# Side-chain changes in a minibinder against a PadR family regulator

The target was a PadR family transcriptional regulator from Kosmotogaceae.

Target sequence: MPFFRRGFGPGKGRGIARIWRAAFILLLLAEKPSHGYELASRLEEFELGSASIGQMGGIYRILTELEAEGLVMAEWDTSEPGPAKKNYRITAKGKMFLSRIADDFKNTKKILDRFIDRHDAIKDS

Starting binder sequence: DEIDEEELEKLVEKQMKKLKKAIEEYSEPERKFFKKNKPLIRKAYRKSIREMIKEAKEDGEELSDEDYVDLGLMVFDYLFFKDKKKQQ

The two are predicted to dock like this:
């Protein structure tokens, strides 16, 4: 998939689950800024694989790469007592990239629908 | 390409000490949670460290102490958050 050229492209050896996890992280941050631990919990809603705690290292790496690409930014949240915590938000560049991901997913959905329709037609013929 | 388990255990022990130090600046409920659930936190942190190392190796990147501490805080915050929700 061409929309992940630098850190998430096919040449990086990433599984489909990692590519989708990165896309959903961008989506969730577009809905609202979040701390990393909140993202892990919110990702569970999509049931994209192993339990979130077992994938926290991968989630951290995805956030690091998204920040390096300028698709998200971290802000220090000082609203609570104690040390500041990183709060992530999507950037304008990230929103543009998310739109391209959404378009790619729309095309993928069409392909999958055609596959399923042809499979189901075998039973009717 | 596989992680030496003895080296991983030494790394986890070192990083757990740093995580404990970082959490000492957290709230009393968070500090109590760490003390009470240290084995659970350590187990989750080890799994997360293994995954992070695997991903960094595939990216050809080195990891810093900051990466490990940041990951540890994220794991801790996740576990604390889940525990708070369970008690509500």
């Amino acid at each position: 998939m061409p929309f992940f050229r630098r850190g998430f492209g096919p040449g990086k050896g990433r599984g489909i689950a990692r590519i989708w996890r990165a896309a959903f992280i961008l989506l969730l941050l577009a809905e609202k800024p979040s701390h990393g631990y909140e993202l892990a919990s919110r990702l569970e809603e999509f049931e994209l694989g192993s339990a979130s705690i077992g994938q926290m290292g991968g989630i951290y790496r995805i956030l690091t790469e998204l920040e390096a690409e300028g698709l998200v930014m971290a802000e220090w949240d000082t609203s609570e007592p104690g040390p500041a915590k990183k709060n992530y938000r999507i950037t304008a560049k990230g929103k543009m990239f998310l739109s391209r991901i959404a378009d790619d997913f729309k095309n993928t959905k069409k392909i999958l629908d055609r596959f399923i329709d042809r499979h189901d037609a075998i039973k009717d013929s | 390409d596989e992680i030496d388990e003895e080296e991983l255990e030494k790394l986890v022990e070192k990083q757990m000490k740093k995580l404990k130090k970082a959490i000492e600046e957290y709230s009393e409920p968070e500090r109590k949670f760490f003390k009470k659930n240290k084995p659970l936190i350590r187990k989750a942190y080890r799994k997360s460290i293994r995954e992070m190392i695997k991903e960094a190796k595939e990216d050809g990147e080195e990891l810093s102490d900051e990466d490990y501490v940041d990951l540890g805080l994220m794991v801790f915050d996740y576990l604390f958050f889940k525990d708070k929700k369970k008690q509500q």

All structures and outcomes described here were computed predictions, and none was tested experimentally.

## Step 1: Y26R and D77N

Binder loop residue Y26 lay against target P83 and K85, while D77 in helix 3 touched target Y37 and formed a salt bridge with target K85. Predicted affinity was essentially unchanged, and the starting design remained the incumbent. R26 only grazed P83 and N77 kept just Y37, suggesting that the contacts with target K85 were dispensable here.

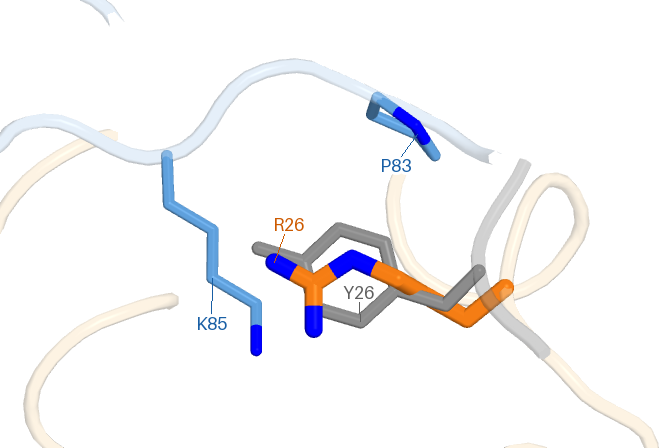
Y26R beside target P83 and K85, with the old side chain gray, the new one orange and target residues blue. Dashes in these pictures mark polar contacts in a single prediction; a bond that most other predictions lack is treated as absent in the text.

## Step 2: M52Q and E66W

Binder M52 in helix 2 covered target G57, Y60 and R61, and E66 in helix 3 skimmed Y60. The predicted loss was large, and the binder could not be placed reliably. A polar glutamine may have suited this patch poorly, although the bulky tryptophan could also have contributed.

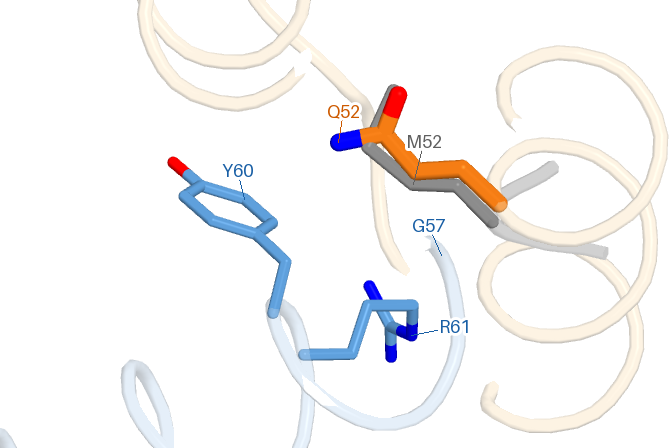
M52Q with target G57, Y60 and R61.

## Step 3: M74I and K82L

In binder helix 3, M74 sat among target G36, Y37, M56 and Y60, and K82 paired with target E44. This variant was far inferior by the score. No dependable binding mode emerged, possibly because branched isoleucine could not fit where flexible methionine had, or because leucine could not form the salt bridge.

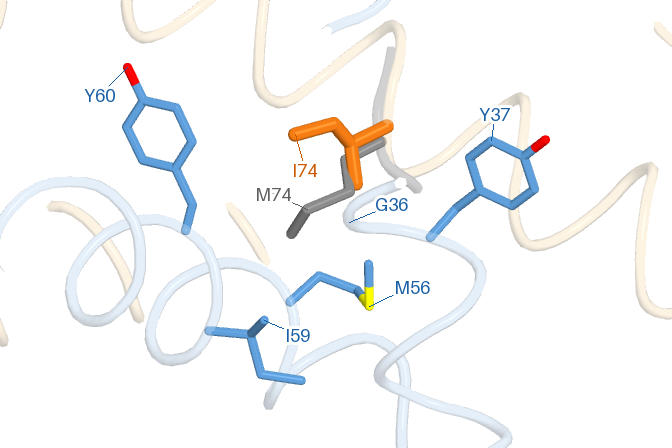
M74I with target G36, Y37, M56, I59 and Y60.

## Step 4: D70H and K82S

D70, in binder helix 3, contacted target Y60 and K86, while binder K82 bridged to target E44. Predicted binding stayed level, and the incumbent stood. H70 lay against target Y60 and W76, and S82 had no stable partner. The E44 salt bridge therefore seemed expendable, pointing to M74I as the likelier problem in step 3.

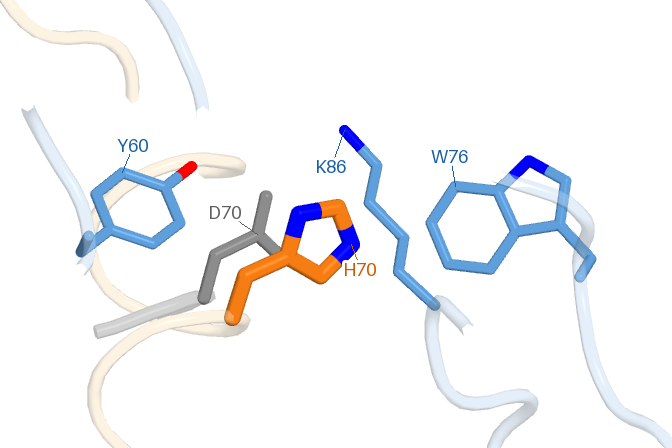
D70H with target Y60, W76 and K86.

## Step 5: K47E and E61D

Binder K47 in helix 2 had no lasting target contact, whereas loop residue E61 paired with target R61 near the like-charged target E65. The changes were predicted to improve binding, and both entered the incumbent. D61 kept the salt bridge and rested against R61, and its shorter side chain plausibly eased repulsion from E65. E47 remained unengaged, but binder E51 gained a salt bridge to target R21, so either change could have mattered.

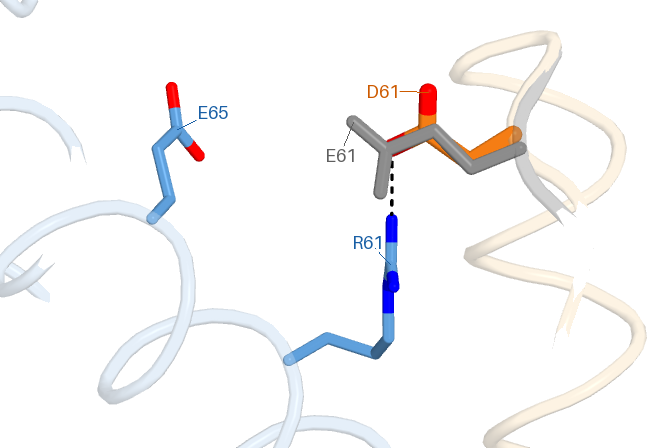
E61D with target R61 and E65.

## Step 6: Y26W and S48Q

Binder loop residue Y26 touched target P83, and S48 in helix 2 lightly brushed target I53, M56 and G57. Predicted affinity was much lower. W26 added target G82 and Q48 hydrogen-bonded to the backbone of I53, M56 and G57, but binder E51 and M52 lost contacts. The longer glutamine may have displaced its helix.

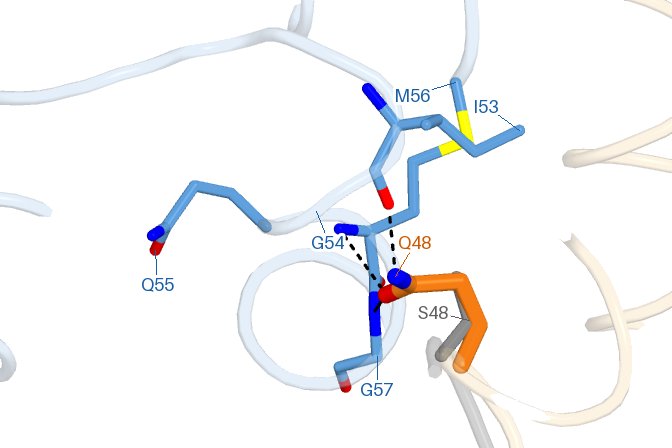
S48Q with target I53, G54, Q55, M56 and G57.

## Step 7: E55D and D70R

Binder E55 in helix 2 paired with target R14 and R18 and touched target R61; D70 in helix 3 leaned on target Y60. The variant was superior by the score and became the incumbent. D55 retained R18 and R61, while R70 added target W76 and a hydrogen bond to the backbone of target A84. Binder E25 and Y26 also engaged target G82. Arginine's reach may have helped, although neither change was tested alone.

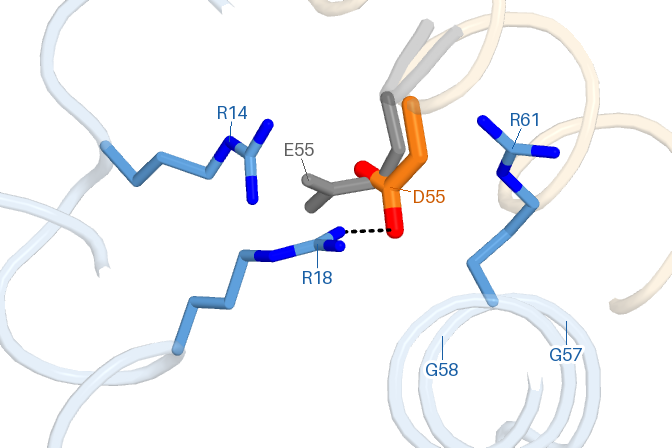
E55D with target R14, R18 and R61.

## Step 8: A44V and F81L

Binder A44 in helix 2 lacked a consistent partner, and F81 in helix 3 touched target Y37 and S41. Together the changes were predicted to stabilize the complex, and both were carried forward. V44 met target I53, as did binder K43 and E47, while L81 kept Y37. Better enclosure of the hydrophobic I53 was a plausible cause, though the two effects were not separated.

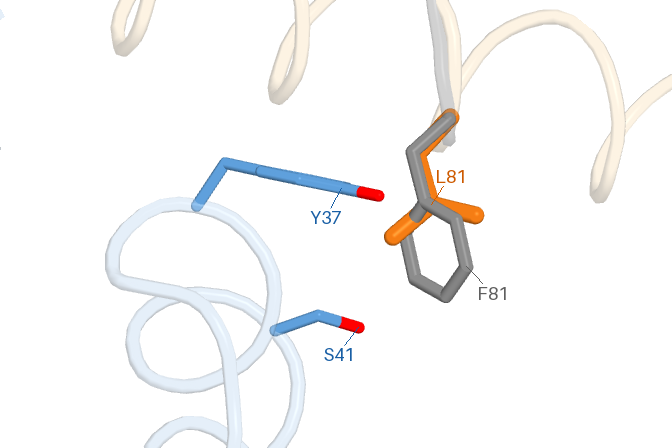
F81L with target Y37 and S41.

## Step 9: A22G and V75T

Binder A22 in helix 1 grazed target P83, and V75 in helix 3 contacted target M56. There was no clear predicted gain or loss, so neither change was kept. G22 still grazed P83, and T75 loosened its contact with M56. Threonine's resemblance in shape to valine may have made it tolerable.

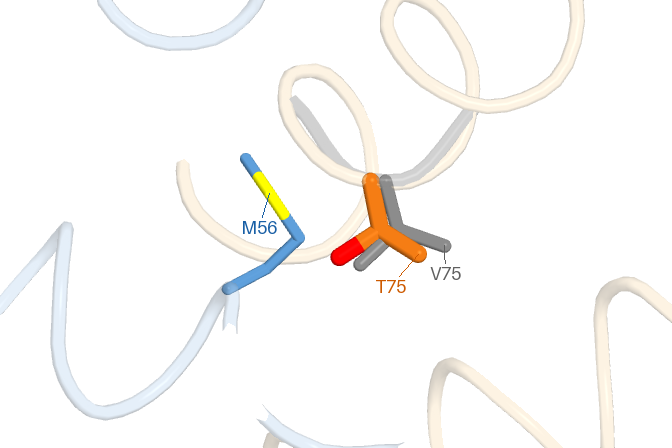
V75T with target M56.

## Step 10: S48N and L71V

Binder S48 in helix 2 sat against target G54 and M56, and L71 in helix 3 against target M56 and G57. The pair was predicted to impair binding. N48 hydrogen-bonded to the target backbone, while V71 exchanged M56 for target Y60. As in step 6, an amide at position 48 added bonds without evident benefit; crowding there or poorer coverage of M56 could have outweighed them.

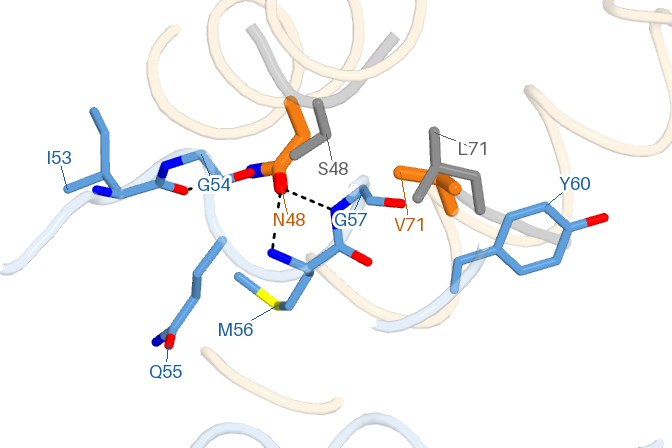
S48N and L71V with target I53 through G57 and Y60.

## Step 11: E47L and E66F

Binder E47 in helix 2 touched target I53, while E66 in helix 3 had no persistent contact. Predicted affinity was lower. L47 kept I53 and F66 reached target W76, but binder K43 left I53 and binder Y78 lost its hydrogen bond to target Q55. The added hydrophobic surface apparently did not offset these disturbances.

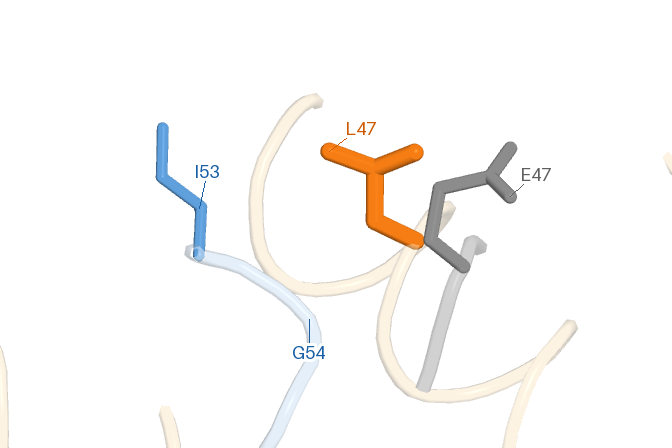
E47L with target I53 and G54.

## Step 12: D55S and K85H

Binder D55 in helix 2 paired with target R18 and touched target R61, and the binder's own K85, in helix 3, hydrogen-bonded to target S41. The variant was about equal by the score and was not adopted. H85 lost that contact, but S55 hydrogen-bonded to both arginines, which may have compensated for the missing charge.

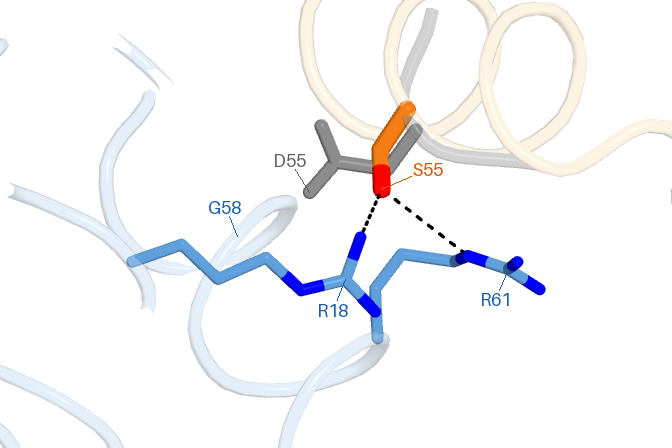
D55S with target R18, G58 and R61.

## Step 13: E47F and M74I

Binder E47 in helix 2 adjoined target I53, and M74 in helix 3 nestled among target G36, Y37, M56, I59 and Y60. A large predicted loss followed, with no reliable placement of the binder. M74I had now given this result with two different partners, strengthening the inference that the site disfavored branching near the backbone.

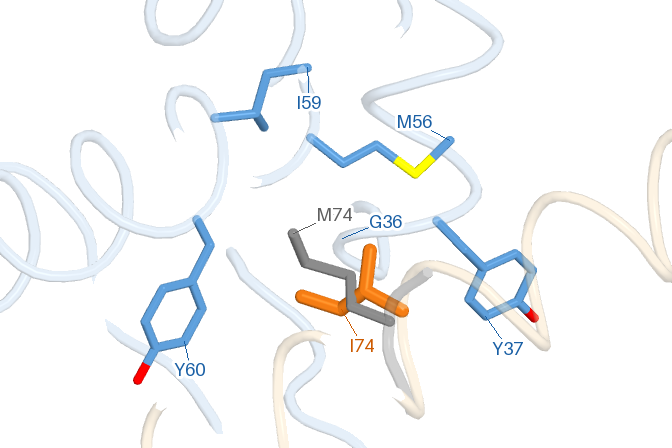
M74I amid target G36, Y37, M56, I59 and Y60.

## Step 14: E47K and M52E

In binder helix 2, E47 contacted target I53, and M52 spanned target G57, Y60 and R61. These changes were predicted to destabilize the complex severely, and its arrangement became uncertain. Because the starting design had accommodated K47, M52E was the stronger suspect. As in step 2, a polar group probably could not replace methionine's nonpolar packing, even beside an arginine.

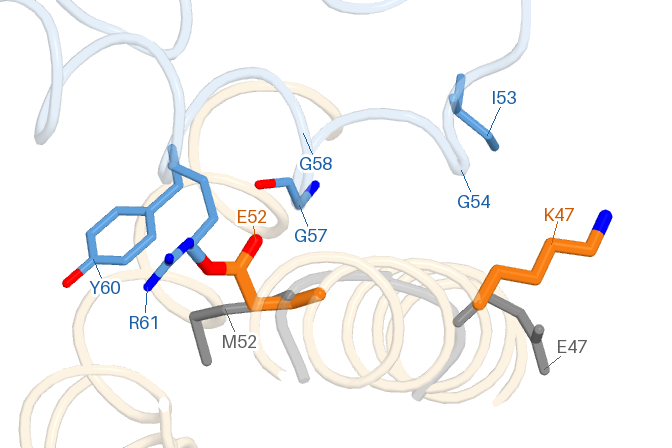
M52E and E47K with target I53, G57, Y60 and R61.

## Step 15: E51P and D55E

Also in binder helix 2, E51 lay over target G54 and G57, and D55 engaged target R18 and R61. The result was far inferior by the score. E55 formed salt bridges with both arginines, but P51 scarcely reached G54 and binder S48 lost its packing. Since earlier incumbents had carried E55, distortion of the helix by proline was the likelier cause.

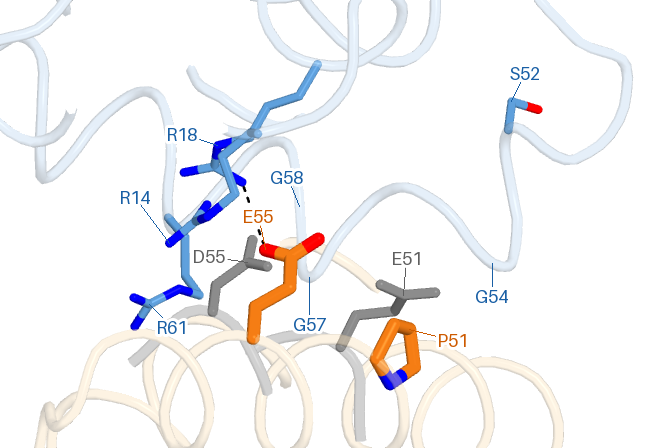
D55E and E51P with target R14, R18, G54, G57 and R61.

## Step 16: E58Q and D67E

Binder E58 in helix 2 formed a salt bridge with target R14, and D67 in helix 3 hydrogen-bonded to target Y60. Predicted affinity hardly moved, leaving the incumbent in place. Q58 hydrogen-bonded to R14 and E67 still touched Y60, so keeping the same partners apparently sufficed.

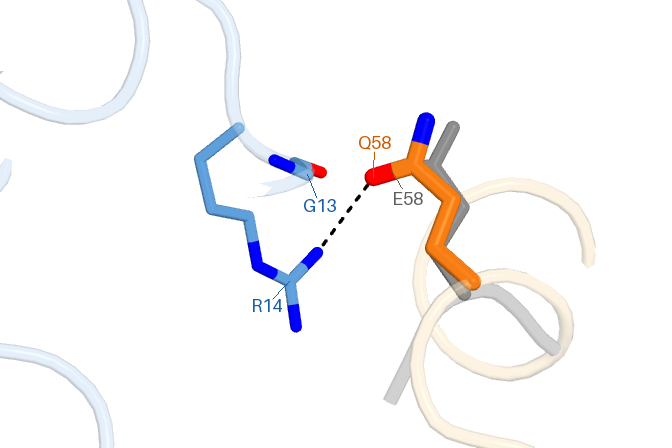
E58Q with target G13 and R14.

## Step 17: D61Q and L71W

Binder loop residue D61 paired with target R61, and L71 in helix 3 rested on target M56 and G57. Binding was predicted to be greatly impaired, and no trustworthy complex was obtained. Tryptophan may have been too large so near the target backbone, although removal of the charge was another possible cause.

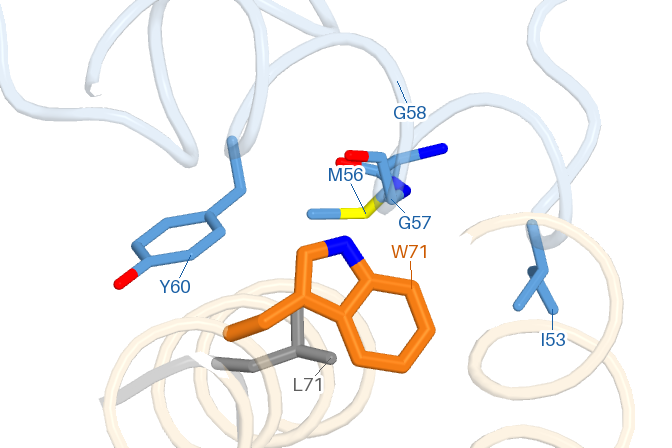
L71W with target I53, M56, G57, G58 and Y60.

## Step 18: L63R and D77N

Binder loop residue L63 just reached target R61, while D77 in helix 3 touched target Y37 and paired with target K85. The predicted loss was large. R63 made no stable target contact, and N77 kept only Y37. D77N had been tolerated in step 1, on an earlier design, so suspicion fell on L63R, but the contacts did not explain the size of the effect.

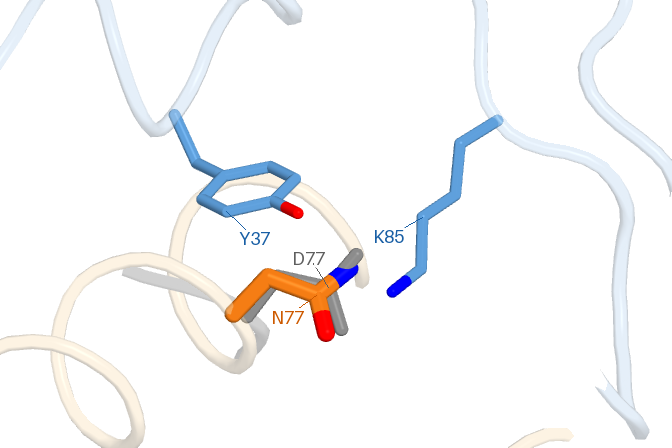
D77N with target Y37 and K85.

## Step 19: R70F and M74L

In binder helix 3, R70 lay along target Y60 and W76, and M74 occupied its site around target M56. Predicted affinity was lower, and the incumbent was retained. F70 kept both aromatic partners, whereas L74 preserved methionine's contacts except target I59. Leucine's shorter reach or the loss of arginine's charge could have been responsible.

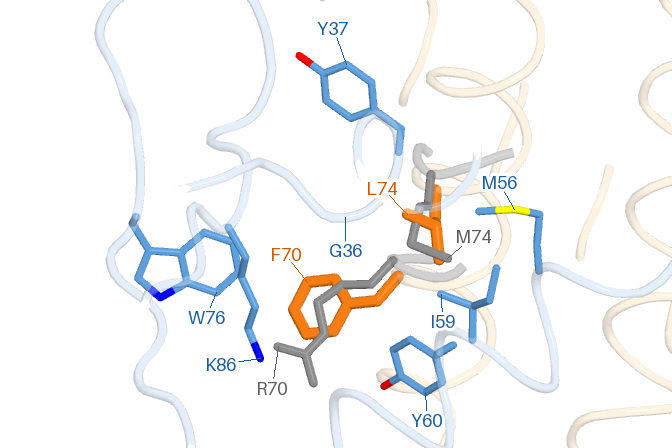
M74L and R70F with target Y37, M56, I59, Y60 and W76.

## The combined changes

The best design came from step 8 and carried A44V, K47E, E55D, E61D, D70R and F81L. It was far superior to the start by the score, with a confidently predicted interface.

Final binder sequence: DEIDEEELEKLVEKQMKKLKKAIEEYSEPERKFFKKNKPLIRKVYRESIREMIKDAKEDGDELSDEDYVRLGLMVFDYLFLKDKKKQQ

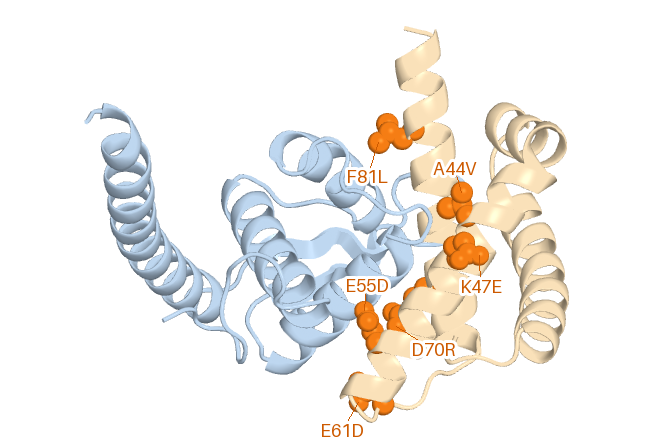
The final complex, with the target pale blue, the binder pale orange and side chains differing from the start as orange spheres.

Because changes came in pairs, preferences at single positions remained inferences. The predictions favored a nonpolar center of binder M52, L71 and M74 over target M56, G57 and Y60, with binder V44 against target I53. Binder Y78, never varied, also contacted target Y37, E44 and their neighbors. Around this center, they favored short acidic side chains at binder positions 55 and 61, facing target R18 and R61, and arginine at 70 beside target W76. Neutral hydrogen-bonding residues were tolerated at binder positions 55 and 58.

In the binder, the predictions argued against polar residues at 52, isoleucine and possibly leucine at 74, amides in place of the small S48, proline at 51, valine or tryptophan at 71, and arginine at 63. Extra hydrogen bonds or aromatic contacts brought no predicted gain in variants that also disturbed the central packing.